User: What surface does this minibinder cover? The target is an HD/PDEase domain-containing protein from Candidatus Peregrinibacteria: MDTSCHQRPRSCAVLTCLIDAGAPSLPPAAPLTMGRFLAFRDAIAFARRAHDGQKRADGRVFVSHPLAVLQFLLTAGTDLPHEAYVAGLLHDAAEDGQATIAGIRAAFGADVADAVEALTRAERPKRLSERAHEESYLARIVEVNGRLPYVLLIKMADRLHNLETSQYLAPARREALLSETATLYLPLFAREEARQTRHADAYRLLLTMLEESVARLMEEAH

The starting binder is: SRRLRRRVRLIFEFHRSQNRYYDRSLARHERRSGGDSERWVDELIDHAAESLVKFREELEKFDEEE

The predicted pose of the binder on its target:
Amino acid sequence: MDTSCHQRPRSCAVLTCLIDAGAPSLPPAAPLTMGRFLAFRDAIAFARRAHDGQKRADGRVFVSHPLAVLQFLLTAGTDLPHEAYVAGLLHDAAEDGQATIAGIRAAFGADVADAVEALTRAERPKRLSERAHEESYLARIVEVNGRLPYVLLIKMADRLHNLETSQYLAPARREALLSETATLYLPLFAREEARQTRHADAYRLLLTMLEESVARLMEEAH
Amino acid sequence: SRRLRRRVRLIFEFHRSQNRYYDRSLARHERRSGGDSERWVDELIDHAAESLVKFREELEKFDEEE
Repeated sequence: MDTSCHQRPRSCAVLTCLIDAGAPSLPPAAPLTMGRFLAFRDAIAFARRAHDGQKRADGRVFVSHPLAVLQFLLTAGTDLPHEAYVAGLLHDAAEDGQATIAGIRAAFGADVADAVEALTRAERPKRLSERAHEESYLARIVEVNGRLPYVLLIKMADRLHNLETSQYLAPARREALLSETATLYLPLFAREEARQTRHADAYRLLLTMLEESVARLMEEAH
Repeated sequence: SRRLRRRVRLIFEFHRSQNRYYDRSLARHERRSGGDSERWVDELIDHAAESLVKFREELEKFDEEE
């Protein structure tokens, strides 16, 4: 409290100096309230415009998917950075929709744009098999998750929603989704768990849900 | 663990009920002549928020009982 700050209630001045020591503090976790969902209104509107006229493979209005991904993320944790929830809402906007990464950056900032970019598949080179292309896509997601440690959570929530709505798909497409999840996605997510320190509880929850979903769907296929 | 799996099943039941709500809400929207798409999206958001807030209160009670 004493750095020439003797003129005022000096206990506060010492704390202020220490707080301002150059490291940003993490914000308090935002409670889950109705007002918090209003904070997503602009991102939901952007997603709806980006997907205008689109339907999911199951015939449902496409906007239902971003909302479900948001709900899975909020179920897994309410203390993720705000950008995680926004990126979850927008994760398909450039890949499947009419948005650009530049447009997302302008509207929602660099972290959201970088997360969505990582979640957007590049065009597959003809010499690369579909499986190898998907492996390369996931490797990029893992790389970006090192800086934005919610990108894997978004991919997990996305995959989980696709599994949980797979009953609307043709049997061959449902089987392909299930096989890809079991043989590529789950082993990757399991291997990456040891590196998840910031959001480990959310990660463990979503991984457990994915494992349970795959197990149930495999049992039903018999 | 067994406790984690029980917690996960409660969460799945919640999300599956949300999926059924989306199906019913879509059917209602398609029946409305000249329906307001922004109003329908607002209704989905409100339901998703309200039901999740209530569910998380239930989940907290589950966590406290054990």

Reply: Its two helices cover a largely hydrophobic stretch of the target, including F37, L67, L74 and M209, with Q71 in the middle and charged residues around it. All structures and outcomes here are computed, with no experimental check.

User: Each step modifies the reference, the best design so far. Binder R16, in helix 1, forms a salt bridge with target E164 but lies near the like-charged R216. Does R16->P leave binding intact?

Reply: No, predicted binding is severely impaired. Proline makes no lasting contact, and the binder shifts. It removes the salt bridge and probably distorts the helix.

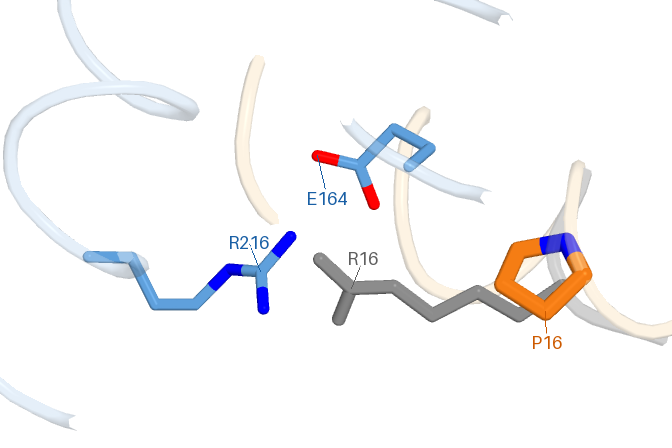
R16->P near target E164 and R216, with the old side chain gray, the new one orange and target residues blue. Throughout, dashed lines are the polar contacts of just the one model drawn; the text goes by what most predictions agree on, which may be fewer bonds.

User: In helix 2, I45 touches target F37 and I44, and L52 touches target L32 and L74. Does binding survive I45->Y/L52->Y?

Reply: Yes, it is predicted to hold level. The tyrosines keep those partners and hydrogen-bond to the target backbone at F37 and L74. Lost packing elsewhere may offset the gains.

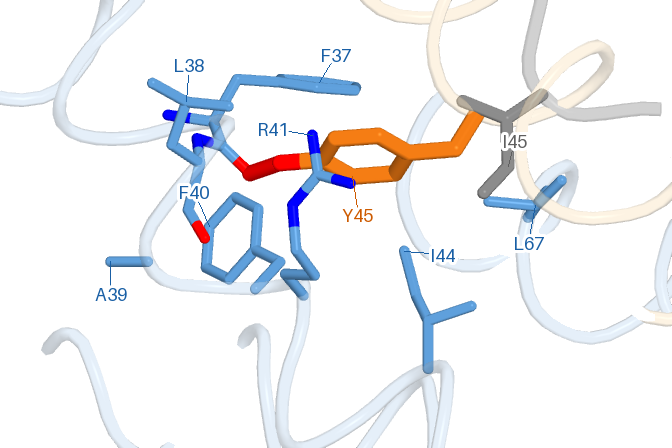
I45->Y among target F37, F40, R41 and I44.

User: True or false: I45->Y alone would boost affinity.

Reply: False; computed affinity stays level. Tyrosine now packs only against target I44, so extra bulk seems tolerated but unrewarded. Neither tyrosine is kept.

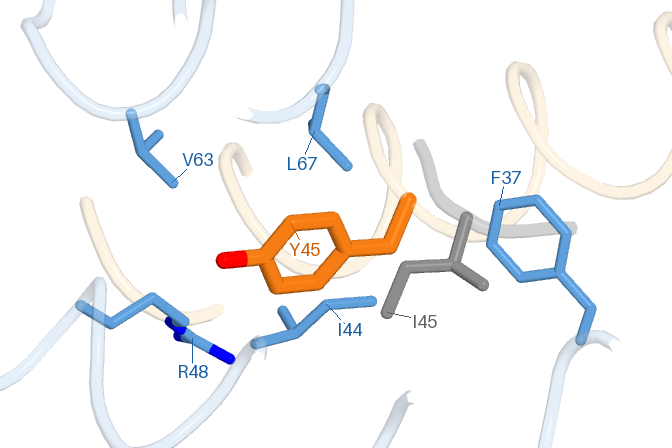
I45->Y beside target F37, I44 and L67.

User: Binder D23 pairs with target R60 and hydrogen-bonds to Y168, while binder E50 rests on target M34. Which binds more strongly, D23->S/E50->D or the reference?

Reply: Neither; the predictions look equivalent, so the reference stays. Both shorter side chains only graze the target, suggesting that the original contacts contribute little.

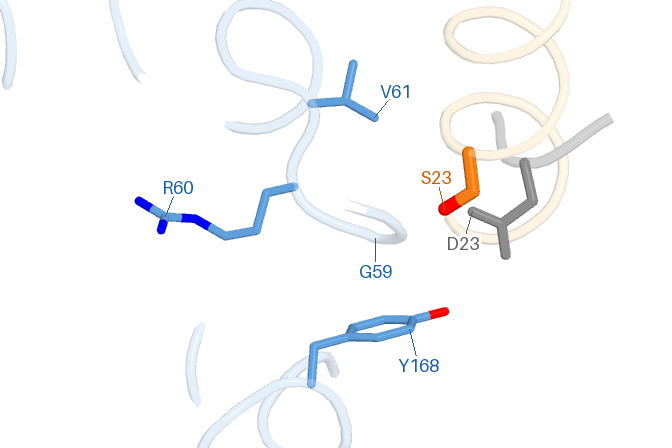
D23->S near target R60, V61 and Y168.

User: R5, early in helix 1, only brushes target E212. Does R5->K leave binding intact?

Reply: Yes, and predicted binding improves, making this the reference. Lysine also just brushes E212, so its own contacts don't explain the gain. Elsewhere, binder F14 gains packing on target Q71 and T75, and binder N19 gains a backbone hydrogen bond with target R60.

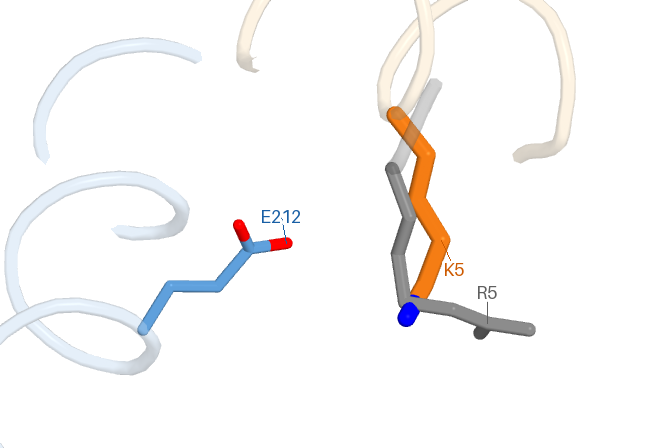
R5->K near target E212.

User: Binder L4 lies against target R204 and T208, and binder L52 against target L32, Q71 and L74. Does binding survive L4->G/L52->F?

Reply: No, it is predicted to weaken. The binder moves, glycine has no stable contact, and phenylalanine meets target L74 and T78. Lost leucine packing may be responsible, but neither substitution is isolated.

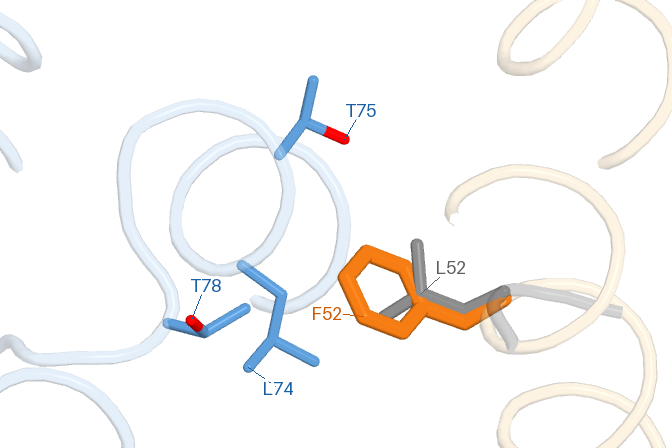
L52->F by target L74, T75 and T78, with the old binder overlaid on the new pose.

User: Binder I45 now contacts target I44, R48 and L67, and binder V53 contacts target L32, T33 and M34. True or false: I45->A/V53->E would raise affinity.

Reply: False; predicted affinity falls sharply. In a shifted pose, alanine touches target F37 and glutamate hardly reaches target L32. Shrinking one hydrophobic side chain and charging another could both hurt.

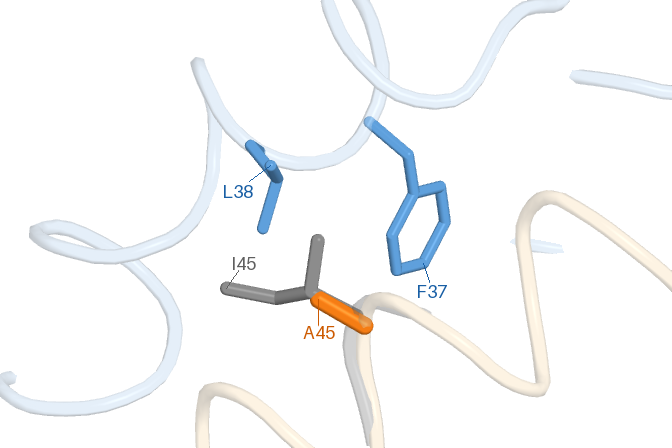
I45->A by target F37 and L38, with the old binder overlaid on the new pose.

User: Rank I45->G, at that same isoleucine, against the reference.

Reply: The reference is predicted to bind far more strongly. Glycine only skims target M34 and F37, and the pose changes. Since tyrosine is tolerated, this position probably needs bulk, though glycine may also loosen the helix.

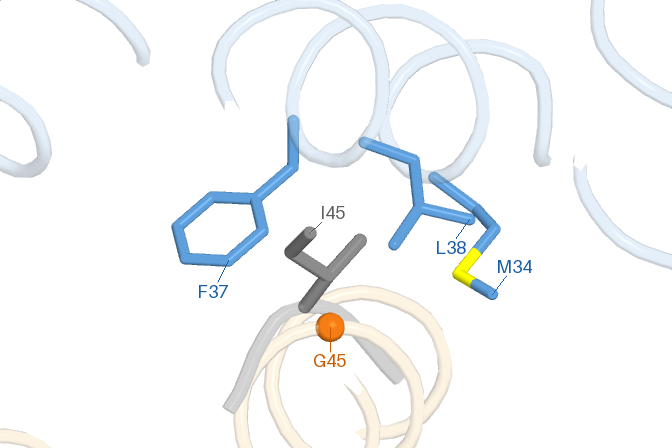
I45->G near target M34, F37 and L38, with the old binder overlaid on the new pose.

User: Binder F14 covers target Q71 and T75, and binder E38 forms a salt bridge with target R48. Does F14->L/E38->R leave binding intact?

Reply: No, modelled binding suffers greatly. Leucine retains only Q71, and arginine scarcely contacts R48. Reduced packing and charge repulsion are both plausible causes.

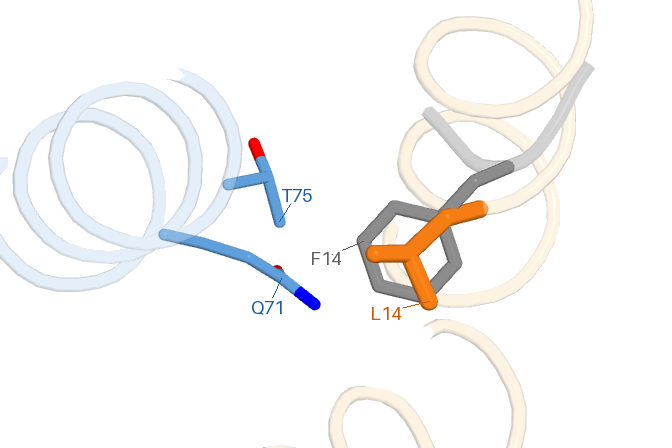
F14->L beside target Q71 and T75.

User: Binder R7 leans on target L205, and binder A48, in helix 2, has a backbone hydrogen bond with target Q71. Does binding survive R7->G/A48->V?

Reply: Yes, and it improves in the prediction, so both substitutions join the reference. Glycine only grazes target L26, while valine nestles against target F37, L67 and Q71. Filling that mostly hydrophobic space may help, although valine's share cannot be separated from glycine's.

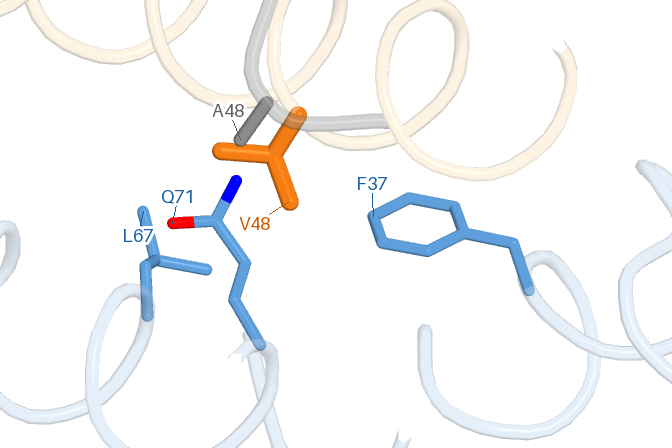
A48->V among target F37, L67 and Q71.

User: Binder R56 lies along target loop residues A29, A30 and L32. True or false: R56->L would boost affinity.

Reply: False; expected affinity goes down. Leucine keeps target L32 and picks up L74, T75 and T78, but leaves both alanines. Arginine's reach along the loop may be worth more than the added hydrophobic packing.

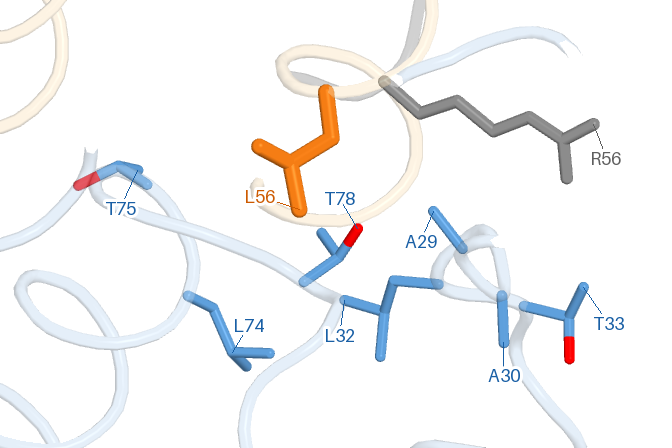
R56->L amid target A29, A30, L32, L74, T75 and T78.

User: Binder V41, in helix 2, sits against target R48, V61 and V63. Which binds more strongly, V41->D or the reference?

Reply: The reference, by a wide predicted margin. Aspartate forms salt bridges with target R48 and R49, but loses both valines as the binder shifts. Those charge pairs apparently cannot replace the hydrophobic fit.

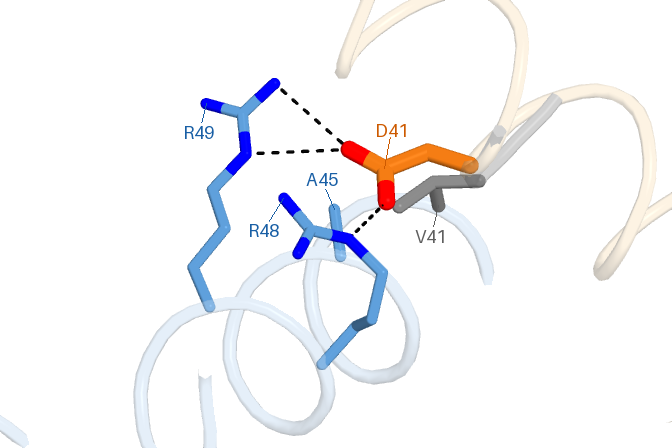
V41->D near target A45, R48 and R49, with the old binder overlaid on the new pose.

User: Binder V8 rests on target T208. Does V8->G leave binding intact?

Reply: No, it impairs computed binding. Glycine makes only faint contact with target L205 and M209, and the pose moves. Valine probably steadies this end of helix 1.

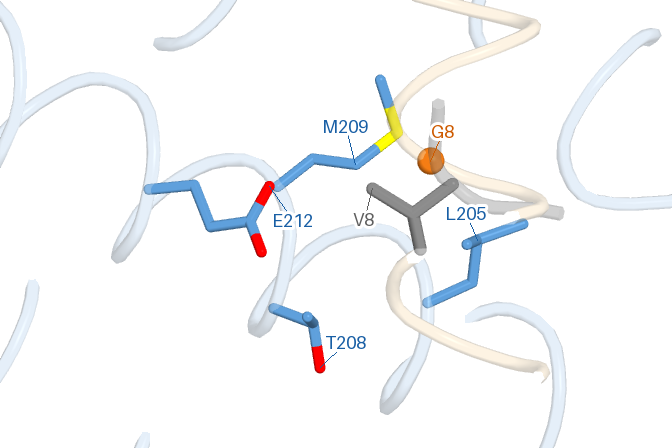
V8->G near target L205, T208, M209 and E212.

User: Binder F12 packs against target E164, M209 and E212. Does binding survive F12->L/V41->D, which also replaces that valine beside target V61 and V63?

Reply: No, it is predicted to weaken greatly. In a shifted pose, leucine touches target L160, E164 and M209, and aspartate again pairs with target R48 and R49. V41->D alone causes a large loss, so leucine's effect is unclear.

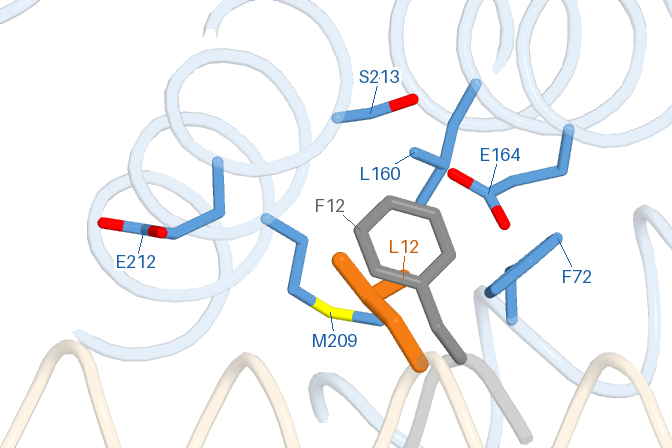
F12->L near target L160, E164, M209 and E212, with the old binder overlaid on the new pose.

User: Binder N19, in helix 1, hydrogen-bonds with target R60, including through the backbone. True or false: N19->Q would raise affinity.

Reply: False; predicted affinity drops steeply. Glutamine bonds to target H161 instead, and the binder shifts. One extra methylene probably spoils the geometry with R60.

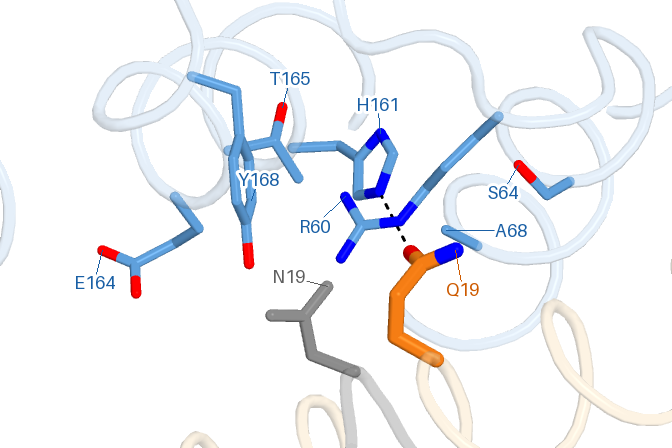
N19->Q near target R60, H161 and E164.

User: Which design is best overall, and what does this target want?

Reply: The best carries R5->K/R7->G/A48->V and is predicted to bind far better than the start, with a confidently modelled interface: SRRLKRGVRLIFEFHRSQNRYYDRSLARHERRSGGDSERWVDELIDHVAESLVKFREELEKFDEEE

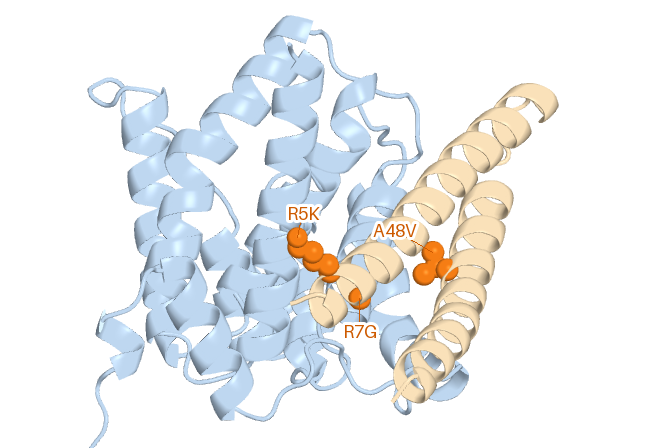
The final complex, with the target pale blue, the binder pale orange and side chains that differ from the start as orange spheres.

On binder helix 1, the predictions favor valine at 8 against target T208, arginine rather than proline at 16 by target E164, and asparagine at 19 for target R60. Binder I11, F12, F14 and H15 also pack against the target, though their individual importance is untested.

On helix 2, they favor a hydrophobic side chain at 41 against target V61 and V63, bulk at 45 against target F37 and I44, and arginine at 56 along the loop. Valine at 48 also appears to fit, with glycine at 7 accompanying it. They argue against glycine at 8 or 45, lengthening the amide at 19, and trading hydrophobic packing at 41 for salt bridges.